# A helical minibinder against a PTS sugar transporter subunit IIA

The target was the PTS sugar transporter subunit IIA from Solobacterium: MEGVFYRDLILHDFKVDNKDDCFEKLAEILNNLQYIDDKRIFIEKLYEREEEYSTSVGNYIAIPHCVCTSVNKPFISYARLVSPIEWKSSVSNCNEVLHVFLIGINENKESEHLQMLALLARNLMHEDFREKLFGANTEDEVFEMLKKIQEVK

The starting design was an 89-residue minibinder: NEKIKRKRERMKVEMGYLIKLVQSFLALLKKLIKLKEKRKENGDEEIEKEEEKIEKQAEEIEEEMEEVIEKIKKDEKELEKIIEEEEKQ

Structure prediction before any mutation:
């Protein structure tokens, strides 16, 4: 199984004003690094998913994701925000978010990478995993911890 | 080619289902995080029972995701064979 975590998508000290700004800045990075072909379409698909049900899951974590043909290869990006922001949704209650896992999936490719999203989510259920991951001080440490998720199951 | 079209449409349906399973799993994660926070504040037998129920539901979804992934992989392999045969002609 090919990995979905990439070192250049682990971003600490990420400054954003709100959810809209977060999506815009992350999509710009993804587009510049060629993980997506069309920033506008990718952002539209993220909002379509958010309108169904907010992707904030509590404990300052959001898992925004979308299925979009503009995604060149599946990825999970991690952004550690400088300060918490409200994860506003028109259809559900807001939570404050500090940790953003942005997931891009191409529905016509690579079904096994959706299993990696579920594996990440299962690990995030465990307090000791969250404490170790969010307590890691460097992007390299975080990347290595996330890579271990891919290697173990 | 009608064989290629049918196979791609089937795979699109399978992928759509897999995506819905993943989204259902994420919803269970959200519920479980809330319940674990409540249990820290108040050790409660009813909360433990609800956590166990949600864990079982999550396991069932994970098993079904594996089954759907295997179906998609089989269809991908069959599609590759069909396309390869068309290219030889």
């Amino acid at each position: 199984m090919e990995g979905v975590f990439y070192r250049d998508l682990i971003l600490h000290d990420f400054k954003v004003d709100n959810k809209d700004d977060c999506f815009e800045k992350l999509a710009e990075i993804l587009n510049n690094l060629q993980y997506i072909d069309d920033k506008r379409i990718f952002i539209e698909k993220l909002y379509e998913r958010e309108e169904e049900y907010s992707t904030s899951v509590g404990n300052y974590i959001a898992i925004p994701h979308c299925v979009c043909t503009s995604v060149n290869k599946p990825f999970i990006s991690y952004a550690r925000l400088v300060s918490p922001i409200e994860w506003k949704s028109s259809v559900s209650n807001c939570n404050e978010v500090l940790h953003v896992f942005l997931i891009g999936i191409n529905e016509n490719k690579e079904s096994e990478h959706l299993q990696m999203l579920a594996l990440l989510a299962r690990n995030l259920m465990h307090e000791d995993f969250r404490e170790k991951l969010f307590g890691a001080n460097t992007e390299d440490e975080v990347f290595e911890m996330l890579k271990k998720i891919q290697e173990v199951k | 080619n009608e064989k290629i079209k049918r196979k791609r449409e089937r795979m699109k349906v399978e992928m759509g289902y897999l995506i819905k399973l993943v989204q259902s799993f994420l919803a269970l994660l959200k519920k479980l995080i809330k319940l674990k926070e409540k249990r820290k504040e108040n050790g409660d037998e009813e909360i433990e029972k609800e956590e166990e129920k949600i864990e079982k539901q999550a396991e069932e979804i994970e098993e079904e995701m594996e089954e759907v992934i295997e179906k998609i992989k089989k269809d991908e392999k069959e599609l590759e064979k069909i396309i390869e045969e068309e290219e030889k002609q």

The site combined a helical face of the target, including L114, A118, R122 and M125, with loop residues such as V57 and N59. The binder's first helix supplied mostly nonpolar contacts, while its second added packing and salt bridges to target E112 and R122.

All structures and binding changes described here were computed, not measured. Each trial mutated the reference, meaning the best design so far.

## Trial 1

The binder's second helix received E to M at position 59 and K to I at position 73. E59 had grazed target R122, and K73 had formed a salt bridge with target E112. When these mutations entered the reference, predicted binding declined. No reliable pose emerged, although losing the ion pair may have contributed.

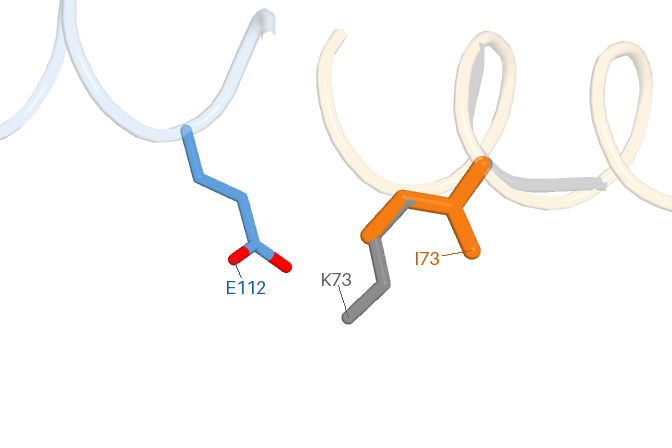
K to I at position 73, overlaid on the earlier pose, with the old side chain gray, the new one orange and target E112 blue. The close-ups each come from a single predicted structure, whose polar contacts are dashed; the discussion ignores those that don't recur across predictions.

## Trial 2

The mutations were I to F at position 33, which had rested against target V57 and N59, and E to D at position 59, beside target R122. The pair was predicted to enhance affinity greatly and became the reference. F33 additionally reached target G58, I61 and R130, while D59 formed a salt bridge with R122. Broader loop coverage and better charge pairing could both have helped.

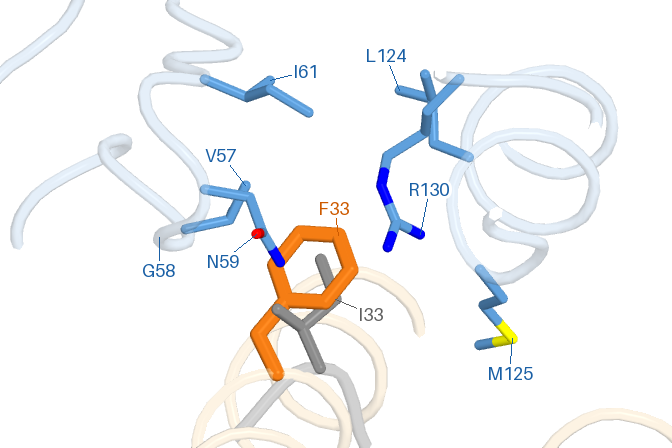
I to F at position 33, among target V57, G58, N59, I61 and R130.

## Trial 3

K to I at position 12 replaced a first-helix lysine that had only brushed target E107. The computed result for binding was approximate parity with the reference, which was retained. Isoleucine found no lasting contact, suggesting a peripheral position.

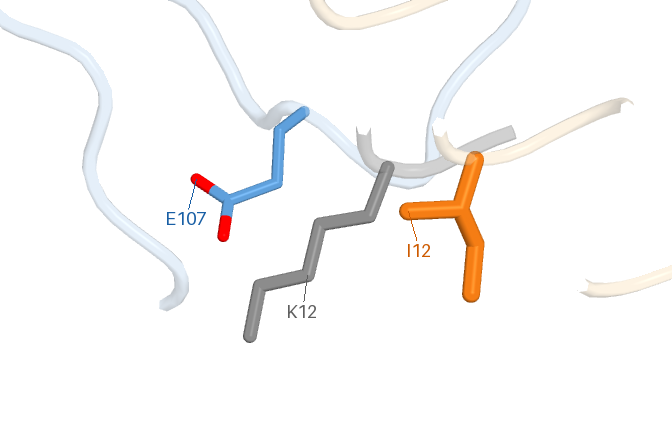
K to I at position 12, near target E107.

## Trial 4

L to R at position 18 accompanied D to P at position 59. The leucine had lain against target S111 and L114, and the aspartate had paired with target R122. Predicted affinity was far lower than for the reference, and the binder could not be placed with confidence. Either burying a charge or putting proline into a helix could have been responsible.

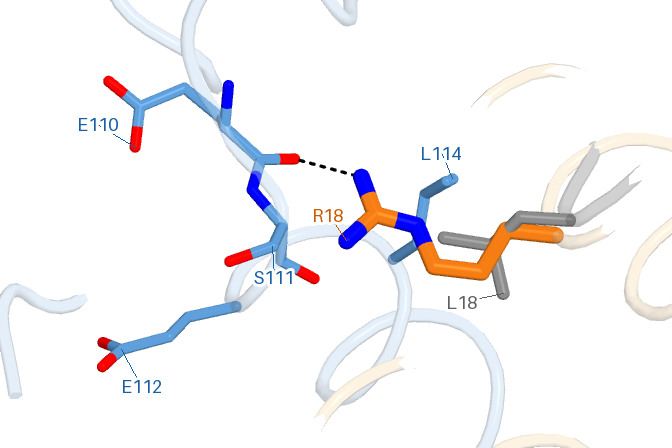
L to R at position 18, near target S111 and L114.

## Trial 5

The second helix received M to G at position 65 and I to N at position 72. M65 had touched target Q115 and A118, and I72 had touched target S111. The variant was expected to bind worse than the reference. N72 hydrogen-bonded to S111, but G65 made no stable contact and binder L18 lost its hold on S111. Lost packing and glycine's flexibility probably outweighed the new bond.

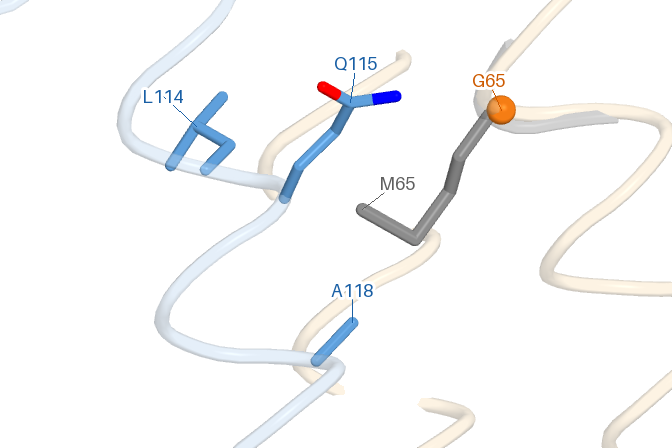
M to G at position 65, opposite target L114, Q115 and A118.

## Trial 6

F to R at position 25 replaced a first-helix ring lying across target A118, A121, R122 and M125. With this mutation in the reference, modelled binding declined sharply. No dependable pose was found. A positive charge presumably suited neither the nonpolar patch nor neighbouring R122.

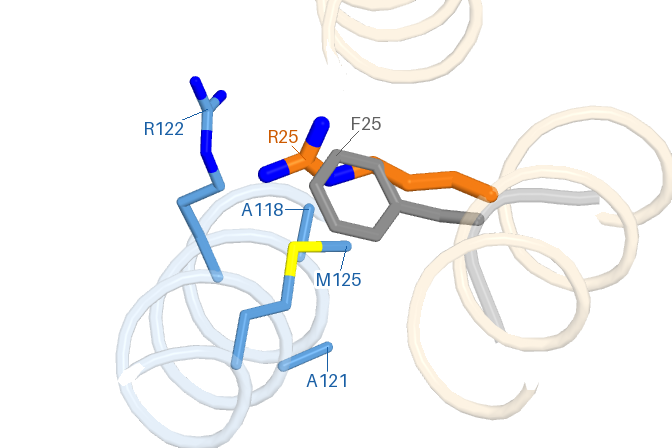
F to R at position 25, overlaid on the earlier pose beside target A118, A121, R122 and M125.

## Trial 7

E to T at position 66 changed a second-helix residue that had skimmed target Q115. It was predicted to roughly preserve affinity, and the reference stood. Threonine hydrogen-bonded to Q115, perhaps gaining little over the bonds both could make with water.

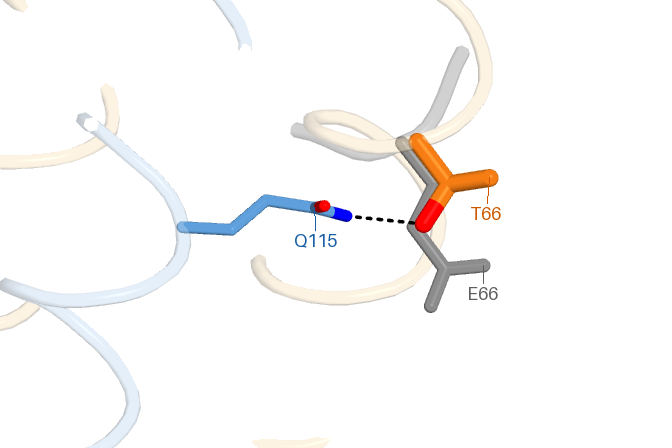
E to T at position 66, beside target Q115.

## Trial 8

I to D at position 19 replaced a first-helix contact with target V67. The computed result was a gain in binding, and the variant became the reference. D19 formed a salt bridge with target R49 and binder Q23 hydrogen-bonded to target H65, although binder K30 lost its bond to the target S56 backbone. The benefit may have come from this wider readjustment as much as from the ion pair.

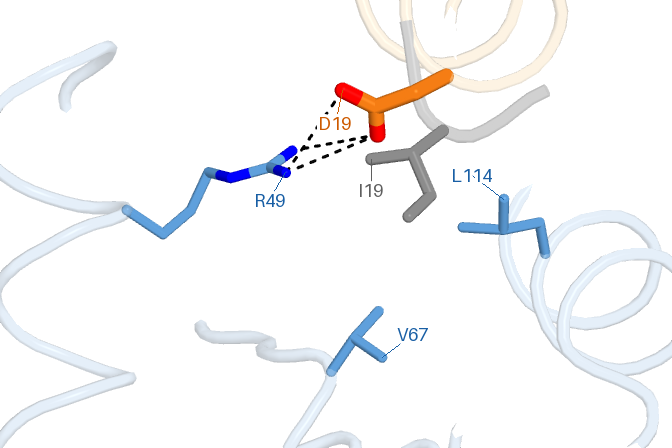
I to D at position 19, with target R49, V67 and L114.

## Trial 9

The second helix received A to R at position 58 and I to G at position 72. A58 had nestled against target R122 and M125, and I72 against target S111. Relative to the reference, predicted affinity was much lower. R58 kept only M125, G72 lost contact, and binder E55 and D59 both lost their salt bridges to R122. The bulky cation plausibly disturbed that network, though glycine may have shared the blame.

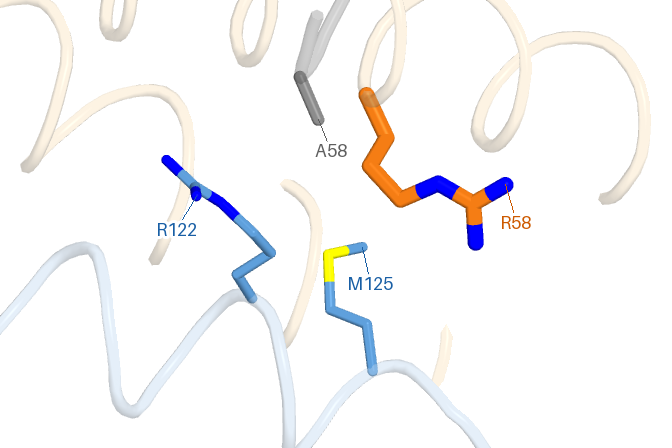
A to R at position 58, beside target R122 and M125.

## Trial 10

M to S at position 15 came with F to Y at position 33. M15 had contacted target E110 and S111, while F33 had covered the target's V57 loop and R130. The variant was expected to bind far worse than the reference. Y33 kept the ring's contacts and hydrogen-bonded to the target L124 backbone, but S15 made only glancing contact, and binder E55 and A58 lost interactions with target R122. Either the missing methionine or a shift to accommodate the hydroxyl could have mattered.

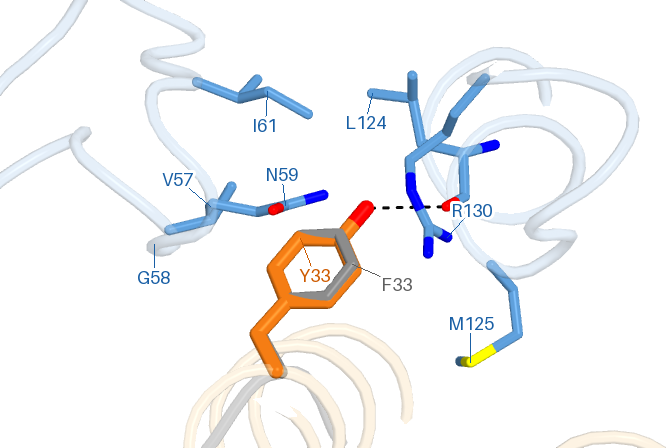
F to Y at position 33, among target V57, I61, L124 and R130.

## Trial 11

D to E at position 19 lengthened the partner of target R49. On its introduction, predicted binding held about steady, and the reference was kept. E19 lacked the salt bridge and sat near the like-charged target E110, suggesting that the bridge was dispensable.

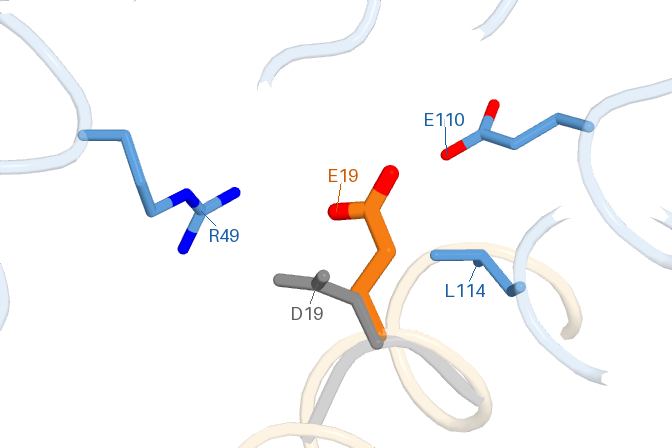
D to E at position 19, with target R49, E110 and L114.

## Trial 12

The first helix received V to P at position 22 and K to F at position 36. V22 had leaned on target L114 and L117, while K36 had grazed target M125 and R130. The pair was predicted to reduce affinity greatly. P22 kept both partners and F36 met target E127, but binder D19, Q23 and F25 each lost a contact, possibly because proline distorted the helix.

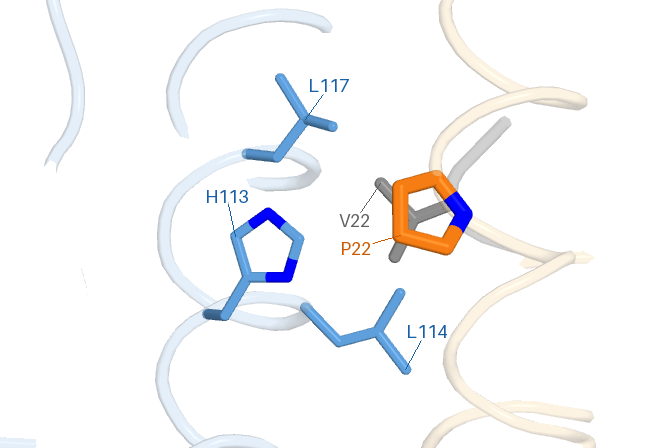
V to P at position 22, facing target H113, L114 and L117.

## Trial 13

K to F at position 36, near target M125 and R130, was now combined with M to Q at position 65, which had covered target A118. The computed result was a loss of binding relative to the reference. F36 scarcely reached R130, and Q65 only brushed A118. Weaker nonpolar packing at 65 was a plausible cause, but was not isolated.

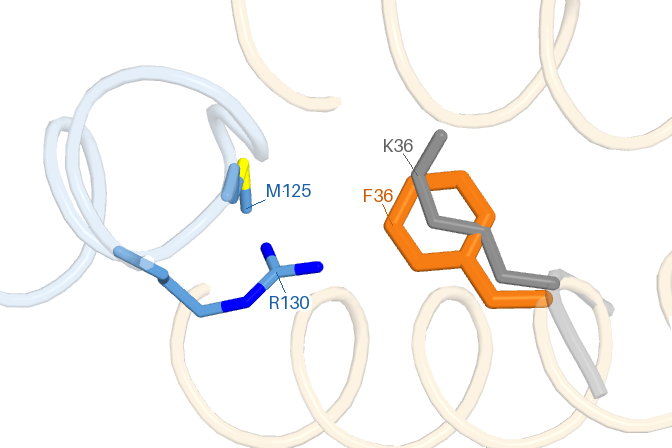
K to F at position 36, near target M125 and R130.

## Trial 14

K to L at position 30 replaced a first-helix lysine that had lain along target V57 and hydrogen-bonded to the target S54 backbone. Modelled affinity was far below that of the reference, with no trustworthy pose. Leucine's side chain cannot donate a hydrogen bond, so an anchor to the loop was probably lost.

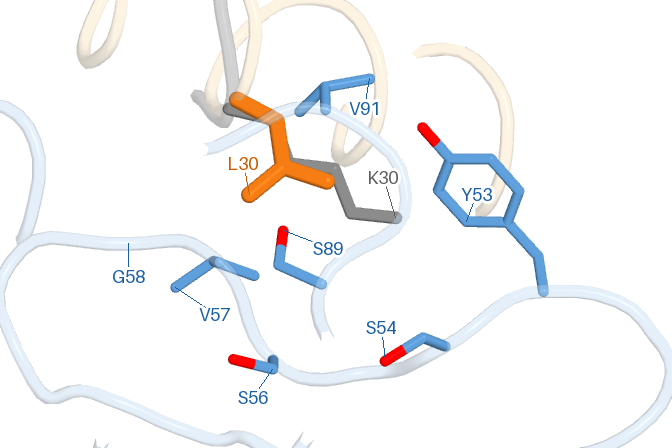
K to L at position 30, near target S54, S56 and V57.

## Trial 15

D to V at position 19 accompanied F to I at position 25. D19 had paired with target R49, and F25 had contacted target A121, R122 and M125. The variant was expected to bind better and became the reference. Yet V19 merely grazed target L114, and I25 only skimmed target A118, A121 and M125. These contacts did not explain the gain.

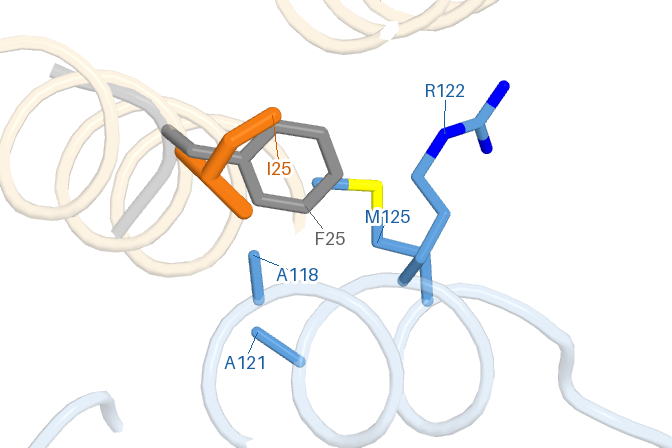
F to I at position 25, opposite target A118, A121, R122 and M125.

## Trial 16

The mutations were K to S at position 30, which had engaged target S54 and V57, and K to R at position 73, the partner of target E112. When both entered the reference, predicted binding declined. R73 preserved the salt bridge, whereas S30 only brushed target V57 and V91. Serine was probably too short to anchor the loop, and new hydrogen bonds from binder E37 apparently did not compensate.

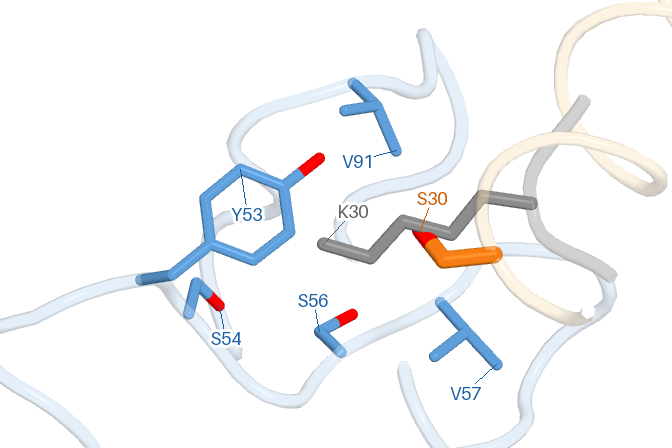
K to S at position 30, near target S54, V57 and V91.

## Trial 17

F to M at position 33 replaced the ring on the target's V57 loop, and E to D at position 66 shortened a marginal neighbour of target Q115. Together they were predicted to reduce affinity sharply. D66 hydrogen-bonded to Q115, but M33 no longer reached target G58 or I61. A flexible chain likely covered the loop less well than a ring.

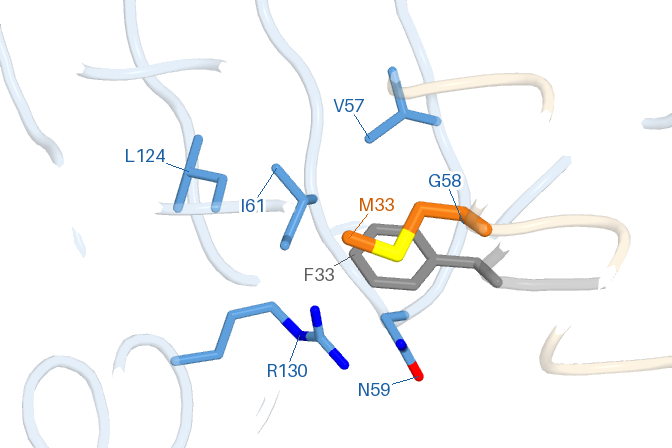
F to M at position 33, among target V57, G58, N59, I61 and R130.

## Trial 18

V to I at position 22, against target L114 and L117, came with F to K at position 33, against the target's V57 loop and R130. The computed result was a large loss of binding relative to the reference, and the pose was uncertain. Lysine may have been repelled by R130, or isoleucine may have crowded the leucines.

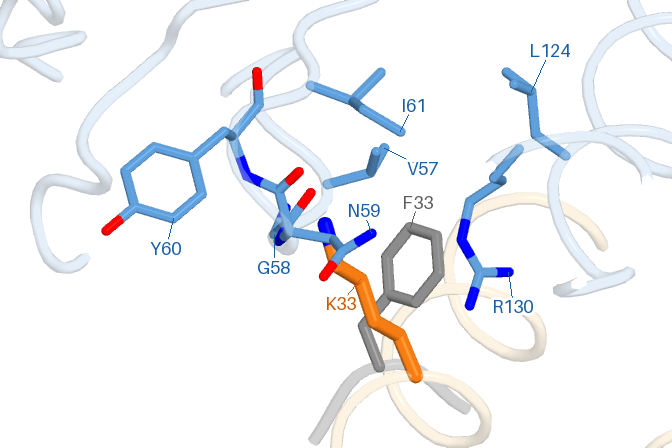
F to K at position 33, overlaid on the earlier pose near target V57, I61 and R130.

## The final design and the target's preferences

The best design came from trial 15, carried V19, I25, F33 and D59, and was predicted to bind far better than the start.

Its sequence was: NEKIKRKRERMKVEMGYLVKLVQSILALLKKLFKLKEKRKENGDEEIEKEEEKIEKQADEIEEEMEEVIEKIKKDEKELEKIIEEEEKQ

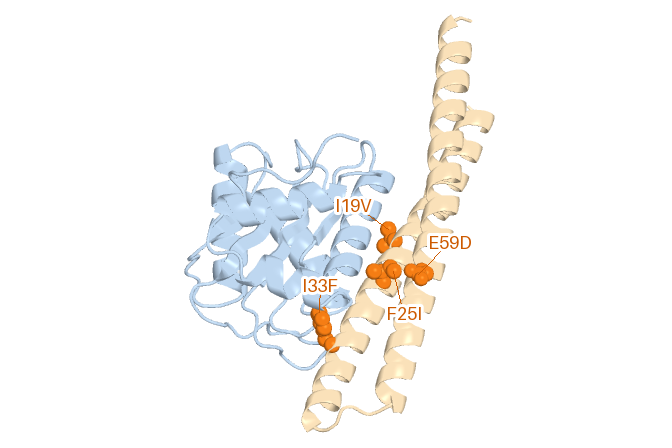
The final complex, with the target pale blue, the binder pale orange and side chains that differ from the start as orange spheres.

The predictions favored a nonpolar binder face, with M15, L18, V22, L29, L32, M65, I69 and I72 against the target's helical surface. At the loop, they favored a long hydrogen-bond donor, lysine, at 30 and phenylalanine at 33, although 33 was never changed alone. Acidic E55, D59 and E62 surrounded target R122 beside a small A58, and binder K73 paired with target E112.

Binder positions 12, 19 and 66 tolerated change, while 25 suited a nonpolar residue. The predictions argued most directly against arginine at 25 and leucine at 30. Paired mutations also counselled against proline or glycine in the helices, polar replacements for the interface methionines, and positive charge at 18, 33 or 58.